Scientist: The target is a winged helix-turn-helix domain-containing protein from Bacillota: MEGKEVNLTVTEYKLLEILAKNKGKVITKDRLLDKVWDSNGNFVDENTLSVNIRRLRKKIEKDSKKPEYIITVFGIGYTFGE

The starting binder is a nanobody: QVQLQESGGGLVQAGGSLRLSCAVSGISLSDSTMYWYRQAPGKQRELVAIILAKNIIVYADSAKGRFTISRDNTKNTVYLQMDNLKPEDTAVYYCNATYFPGSYWGQGTQVTVSS

The two are predicted to dock like this:
């Protein structure tokens, strides 16, 4: 079975690393915003996070509308499946 | 108990190749996301490559085109093939597995690339 290489932006890469490293734990939206984006004086909102999550899903999920890796926990944040 | 053991490091001239191995016991690789990290002296540990359970592979920019991560589930072993090595690749290389409920690390293997 051949592996499939995927190219991620810096932001997508950080998101994947954090979520995959914490597999089985729910990481809140606020925690993701703090860890991935520079919070010192910079405004980044949940919209920016959701856009990057959507982009990441399109690159690594077989079907981005039925994700198996990047799973939404509604009202809380995201977790890593699989 | 989960154990990871890296091997295959050593001294190599620039332009050369090395193949690192990470032997895994206590978990099945087919269900795990596997990582290679490296840490050069005085620098933070950096992620080099990821292979997800369904064989989606992501590389750091510094590794693209030169490094290849793979796994052999029958040997429960993850590999990092490193080609066209450069002095800046000199570091201790670590394999890492995330398998609920924990995250597991190997002891590291030294790679030294001379000019």
């Amino acid at each position: 079975m051949e592996g499939k290489e995927v190219n991620l932006t810096v932001t997508e890469y950080k998101l994947l690393e954090i979520l995959a490293k914490n597999k089985g734990k729910v990481i809140t939206k606020d925690r993701l915003l703090d860890k991935v984006w520079d919070s010192n004086g910079n405004f980044v909102d949940e919209n920016t996070l959701s856009v990057n999550i959507r982009r990441l899903r399109k690159k690594i999920e077989k079907d981005s509308k039925k994700p198996e890796y990047i799973i939404t926990v509604f009202g809380i944040g995201y977790t890593f499946g699989e | 108990q989960v154990q990871l053991q890296e091997s295959g490091g050593g001294l190599v001239q620039a332009g050369g190749s090395l193949r690192l191995s990470c032997a895994v016991s206590g978990i099945s690789l087919s269900d795990s996301t596997m990582y290679w990290y490296r840490q050069a002296p005085g620098k933070q540990r950096e992620l080099v490559a990821i292979i997800l359970a369904k064989n989606i592979i992501v590389y750091a920019d510094s590794a693209k085109g030169r490094f290849t991560i793979s796994r052999d589930n029958t040997k429960n072993t993850v590999y990092l093939q490193m080609d066209n090595l450069k002095p800046e690749d000199t570091a201790v290389y670590y394999c890492n597995a995330t398998y609920f409920p924990g995250s597991y690390w190997g002891q590291g293997t030294q790679v030294t690339v001379s000019s």

Numbering runs sequentially along each chain. Where do they meet?

Colleague: The binder's CDR2 pairs backbone to backbone with target K4 and V6 and reaches L16, I60 and Y69. Its framework meets helix residues Y13 and E17, while CDR1 and CDR3 lie near target K21 and K23. Nothing here is assayed; every structure and effect on binding is a model's prediction. Each trial mutates the binder and is compared with the baseline, the best design so far.

Scientist: Binder Y35 hydrogen-bonds to the backbone of target A20 and K21, L52 rests on Y69, and Y59 on E5. Would Y35E, L52E and Y59A be an upgrade?

Colleague: No, a large predicted downgrade, with no reliable pose. Trading two rings and a leucine for acids and an alanine probably strips away packing, though no single mutation can be blamed.

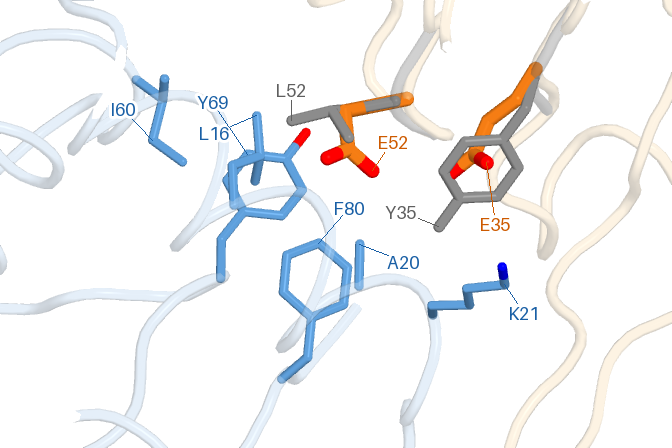
L52E and Y35E overlaid on the earlier pose near target A20, K21 and Y69, with old side chains gray, new ones orange and target residues blue. Throughout, dashed lines are the polar contacts of just the one model drawn; only those that persist from model to model count as bonds in the text.

Scientist: Binder I56 sits against target V6 and I60. Could I56Y, with Y59F over E5, give a tighter hold?

Colleague: No, a much looser predicted hold, and the placement is uncertain. Tyrosine may fit poorly between those aliphatic residues, but the lost hydroxyl at 59 could also matter.

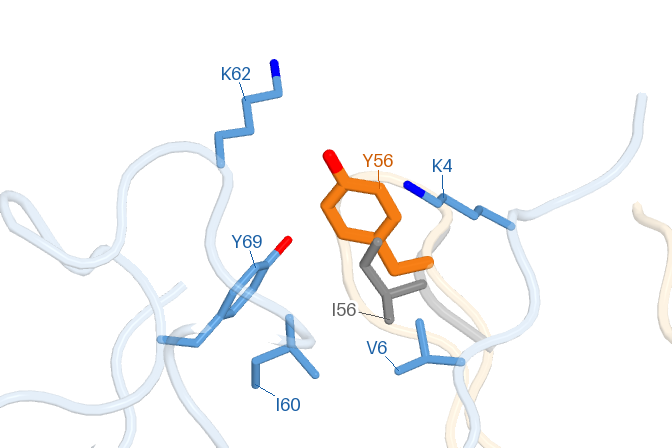
I56Y near target V6, I60 and Y69.

Scientist: Is I56F at that same spot likely to strengthen binding, alongside T98E, where threonine touches target K21 and K23?

Colleague: No, it probably weakens it greatly, and no dependable pose emerges. An acid near lysines sounds suitable, so I suspect the ring at 56, without being able to separate the two.

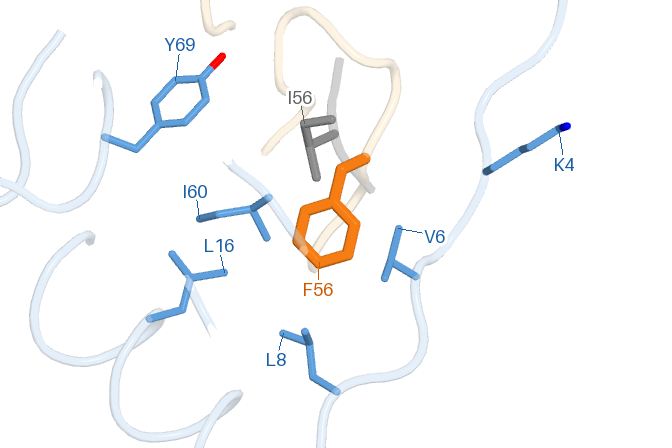
I56F among target V6, L8, L16 and I60.

Scientist: Binder N55 makes a backbone bond to target K4, and F100 touches G24. Would the N55L, F100Y variant outcompete the baseline?

Colleague: Plausibly not; they look evenly matched. L55 keeps the bond, which needs no particular side chain. Y100 adds contact with target K23, and binder I56 with K4, to no evident gain.

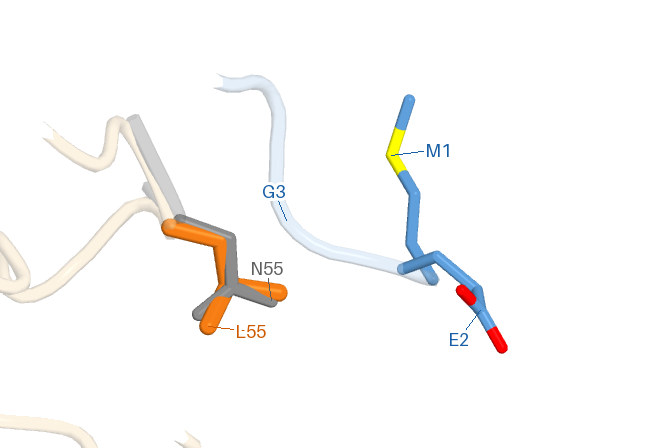
N55L beside target M1, E2 and G3.

Scientist: Binder I57 lies on target G3 and pairs with the K4 and V6 backbone. Any benefit from I57W, plus L52Q beside Y69?

Colleague: None. The pair is a large predicted liability, with no settled pose. Tryptophan might crowd the paired strands, or glutamine might be too polar for leucine's place.

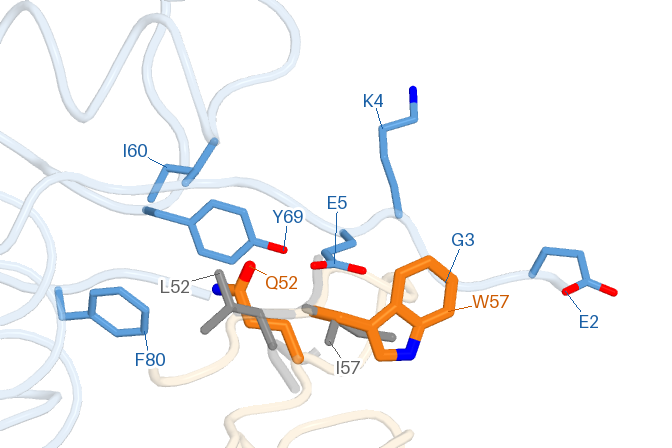
L52Q and I57W overlaid on the earlier pose near target G3, K4 and Y69.

Scientist: Binder D31 hydrogen-bonds through the backbone with target K23. Suppose someone swaps in D31E. Is that an upgrade?

Colleague: No, more of a wash in the prediction. E31 only grazes target K23 and E82. Binder I56 gains contact with K4, while binder K54 loses its salt bridge to E82. Position 31 seems peripheral.

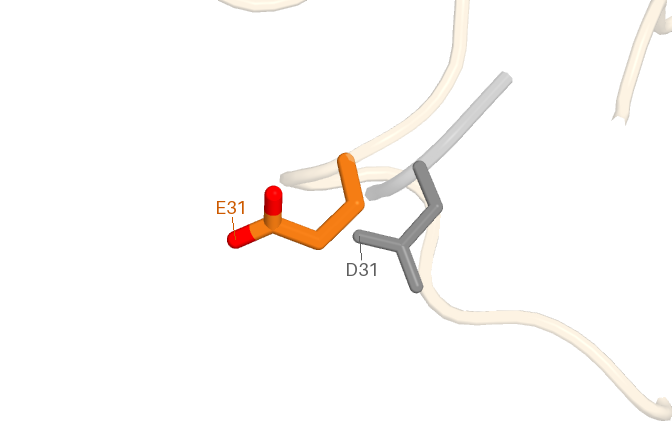
D31E, with no target residue close enough to be drawn.

Scientist: Binder I50 leans on target L16. Could I50V, with I57V in the paired strand, tighten the hold?

Colleague: No, the modelled hold is far looser, with no trustworthy pose. Each loses just one carbon. That might leave a gap against L16, but this pair cannot show which mutation matters.

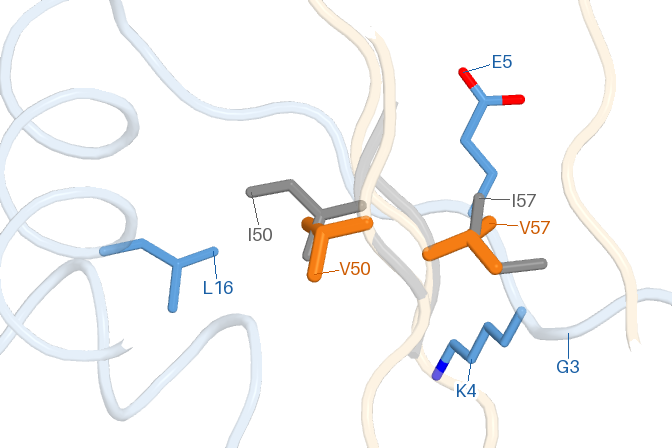
I57V and I50V with target G3, K4, E5 and L16.

Scientist: Binder K54 forms salt bridges with target E68 and E82 and also contacts Y69. Is K54R, with I57D over G3, likely to strengthen binding?

Colleague: No, it probably weakens it sharply, and the pose is unresolved. Arginine keeps the charge, whereas aspartate favors strands poorly and would sit near target E5, making it my likelier suspect.

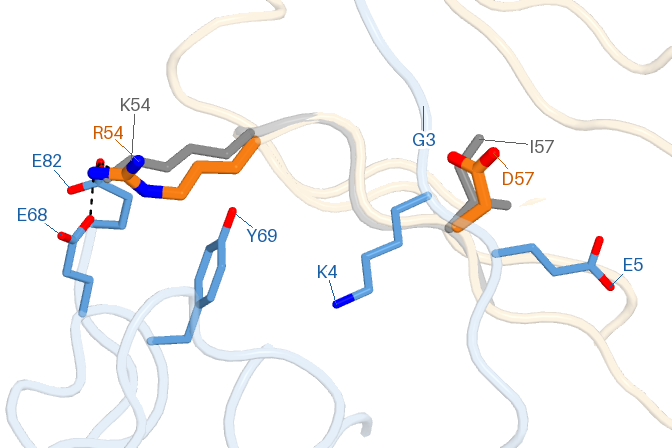
I57D and K54R near target K4, E5, E68 and E82.

Scientist: Binder T33 brushes target F80, L52 meets Y69, and I56 meets V6 and I60. Would T33I, L52E and I56L together outcompete the baseline?

Colleague: No, plausibly they would lose, by a clear margin, with no convincing pose. Charge at 52 or altered branching at 56 could disturb the nonpolar packing.

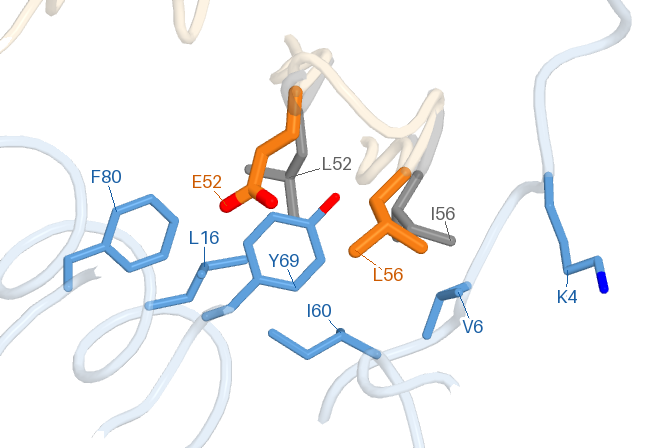
I56L and L52E overlaid on the earlier pose near target V6, I60 and Y69.

Scientist: Any benefit from I50V with I56L, at the contacts with target L16, V6 and I60?

Colleague: None. They are a severe predicted liability, again without a reliable placement. Both remain hydrophobic, so this patch seems to need the right shape as well.

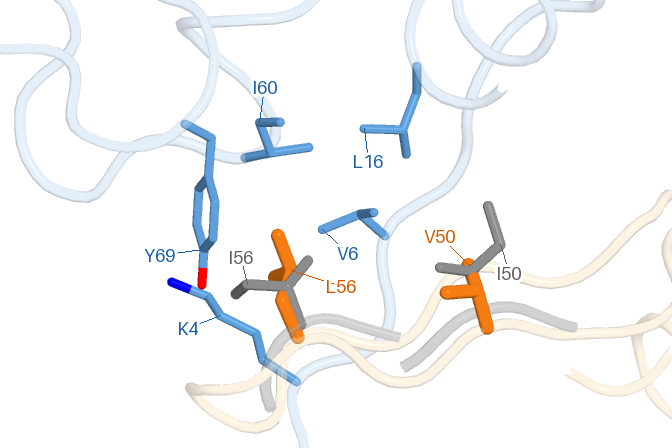
I56L and I50V near target V6, L16 and I60.

Scientist: Binder S103, in CDR3, has no lasting target contact. Would S103D be an upgrade?

Colleague: Yes, a large predicted upgrade, and it becomes the baseline. D103 forms a salt bridge with target K21, the likely reason: an idle position now complements a nearby charge. Binder I56 gains K4 and K54 loses E82, but those shifts also accompany the neutral D31E.

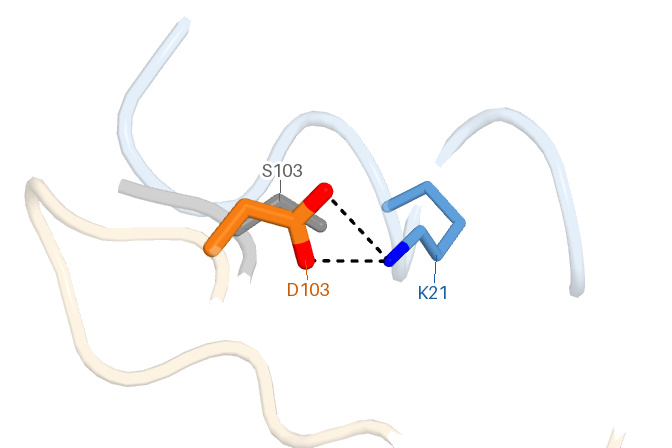
S103D with target K21.

Scientist: On that baseline, could L52K beside target Y69 and I57V over G3 give a tighter hold?

Colleague: No, a far looser one is predicted, with no credible pose. Lysine may suit the nonpolar surroundings of 52 as poorly as glutamate seems to, though neither is tested alone.

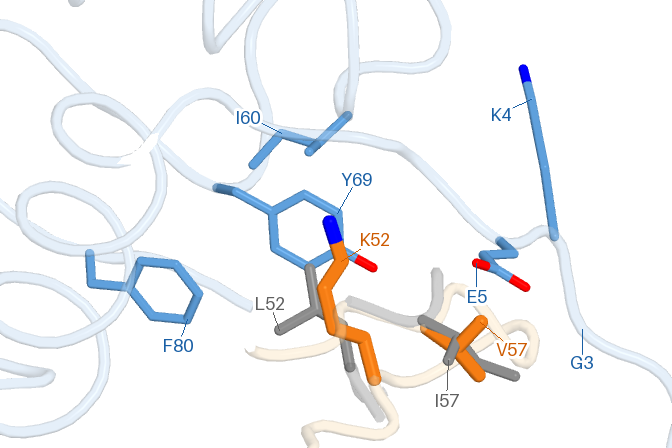
L52K and I57V overlaid on the earlier pose near target G3, I60 and Y69.

Scientist: Binder A53 only skims the target Y69 that L52 rests on. Is L52S with A53N likely to strengthen binding?

Colleague: No, it probably weakens it substantially, leaving the pose uncertain. Every polar replacement at 52 comes in a losing variant, which suggests leucine's packing matters.

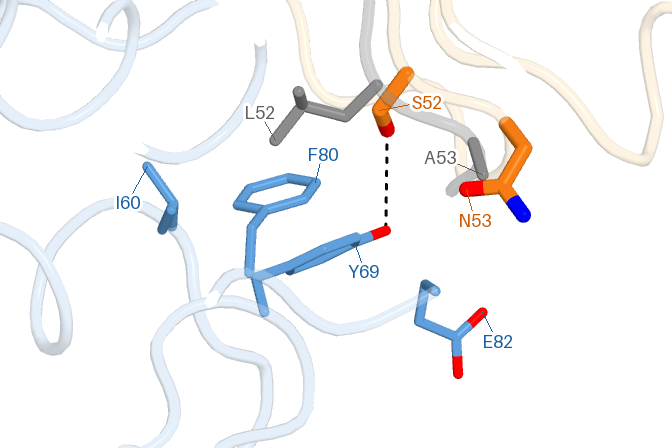
L52S and A53N near target I60, Y69, F80 and E82.

Scientist: Binder D31 now just grazes target K23, and F100 still touches G24. Would D31K with F100Y outcompete the baseline?

Colleague: Plausibly not; they look evenly matched. The contacts stay as they are. Even reversing the charge at 31 seems to matter little, as expected at an interface's edge.

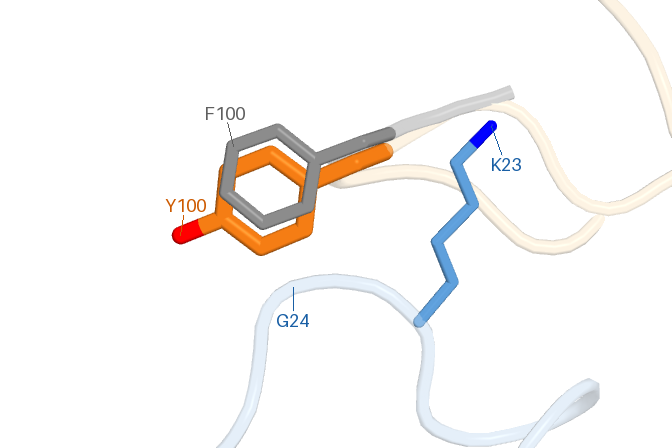
F100Y beside target K23 and G24.

Scientist: Binder V58 nestles against target L8 and Y13. Any benefit from V58T, plus A53V at the fringe of Y69?

Colleague: Yes, a clear predicted benefit, and both carry forward. T58 keeps the packing and adds a hydrogen bond to the target's V6 backbone, while V53 lightly touches Y69 and E82. Threonine offers valine's shape with a hydroxyl, a plausible explanation, although V53 may contribute.

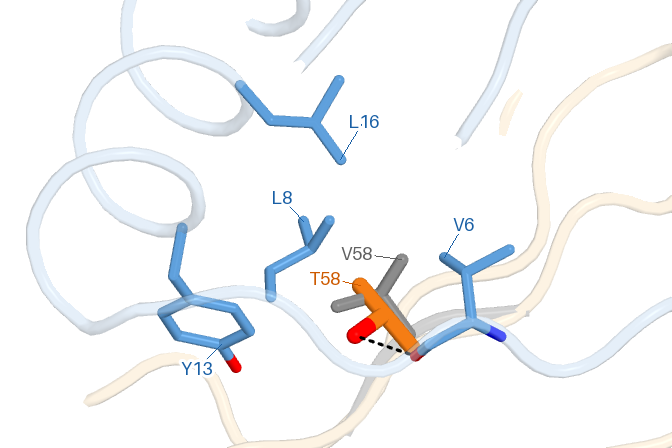
V58T with target V6, L8, Y13 and L16.

Scientist: Binder N55 and I57 still pair with the backbone at target K4 and V6, with I57 on G3. Would N55G with I57V be an upgrade?

Colleague: Yes, a clear predicted upgrade, giving a new baseline. G55 bonds to the G3 backbone instead, and V57 keeps its pairing and adds packing on E5. Binder R71 gains a salt bridge to target E2, L52 shifts from L16 to I60, and T98 loses packing on K21. Glycine's flexibility may let the loop settle differently. Valine at 57 is tolerable here, so its earlier partners may explain those losses.

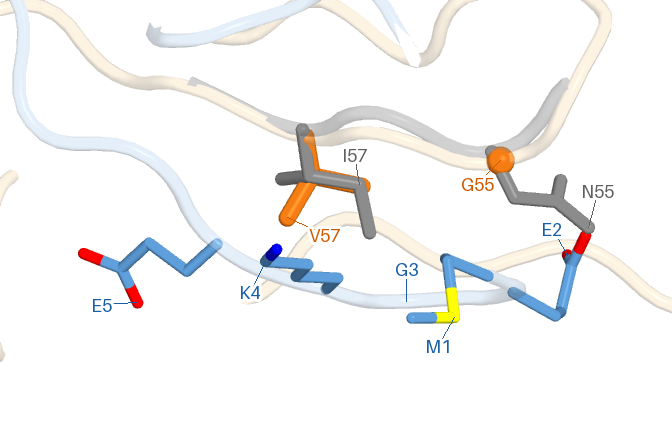
I57V and N55G along target M1 through E5.

Scientist: Binder T58 bonds to the target's V6 backbone and fits against V6, L8 and Y13. Could T58Q tighten the hold?

Colleague: No, the predicted hold is much looser, with no dependable pose. This mutation stands alone. Glutamine can also hydrogen-bond, but is probably too long for a spot that accepts compact valine and threonine.

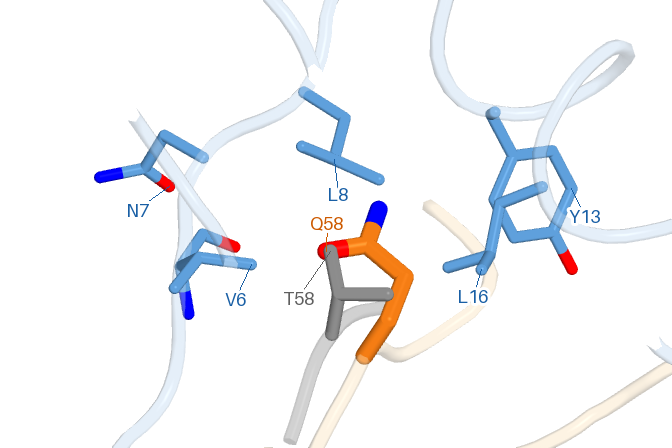
T58Q near target V6, L8 and Y13.

Scientist: Binder T33 brushes target F80, I51 brushes E2, and G55 bonds to G3. Are T33Y, I51V and G55P likely to strengthen binding?

Colleague: No, they probably weaken it greatly. Y33 reaches target A20, K23 and F80, V51 loses contact, and P55 touches G3 and bonds to K4. Binder I50 gains Y13, but Y35 loses its bond and packing with A20, and L52 loses I60. The new ring may displace Y35, or proline may constrain the loop.

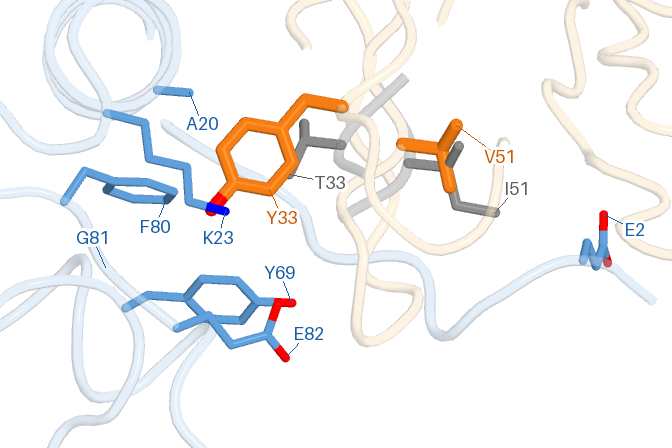
T33Y and I51V near target E2, A20, K23 and F80.

Scientist: Binder S32 has no stable contact, T98 hydrogen-bonds to target K21, and F100 touches G24. Would S32N, T98V and F100G outcompete the baseline?

Colleague: Yes, plausibly, by a clear margin, and all three are kept. V98 lies against target K21 and K23, with a backbone hydrogen bond to K23, and binder Y37 gains packing on K21. N32 grazes K23 and E82, and G100 loses contact. Lysines have nonpolar stems that may suit valine, but the credit cannot be divided.

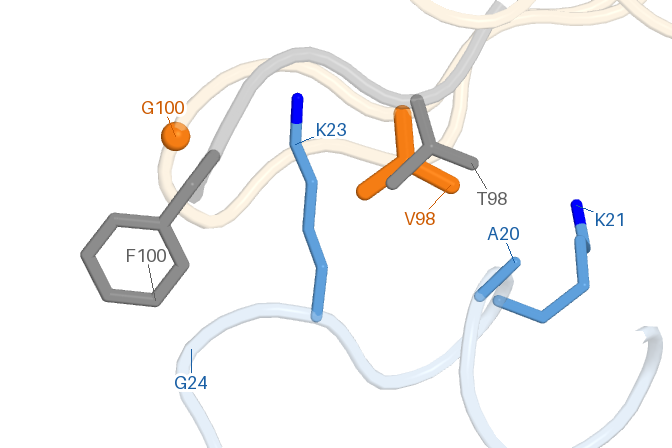
T98V and F100G near target K21, K23 and G24.

Scientist: Which design is best overall?

Colleague: That one, with a confident modelled interface and far better predicted binding than the start. It carries S32N, A53V, N55G, I57V, V58T, T98V, F100G and S103D: QVQLQESGGGLVQAGGSLRLSCAVSGISLSDNTMYWYRQAPGKQRELVAIILVKGIVTYADSAKGRFTISRDNTKNTVYLQMDNLKPEDTAVYYCNAVYGPGDYWGQGTQVTVSS

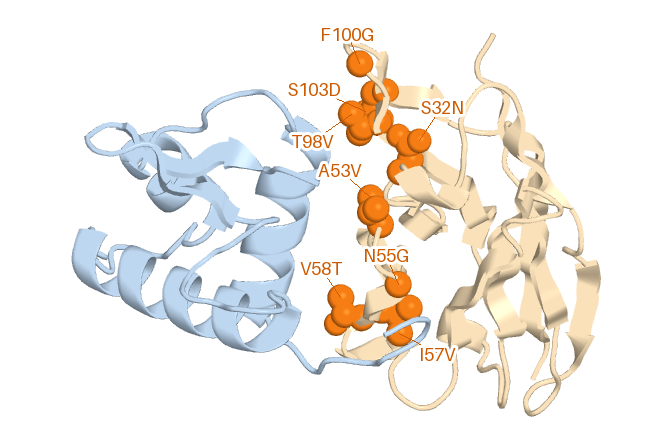
The whole final complex, with the target pale blue, the binder pale orange and side chains that differ from the start as orange spheres.

Scientist: So what does this target want from a binder?

Colleague: The predictions favor a CDR2 that pairs with the backbone from target G3 to V6, with glycine at 55, valine at 57 and a compact threonine at 58. They favor keeping binder I50, L52 and I56 against the nonpolar patch of target V6, L16, I60 and Y69, and Y35, Y37 and L47 along the helix.

Around that core, they favor complementary charges: binder D103 against target K21, the clearest single gain, with K54 at E68 and R71 at E2. Valine at 98 appears to suit the lysine stems, while 31 and 100 look permissive.

They disfavor a long side chain at 58 and, less certainly because the mutations come in groups, polar residues at 52, shortening 50, reshaping 56, and bulk or acid at 57. Added contacts seem not to pay when established ones are displaced.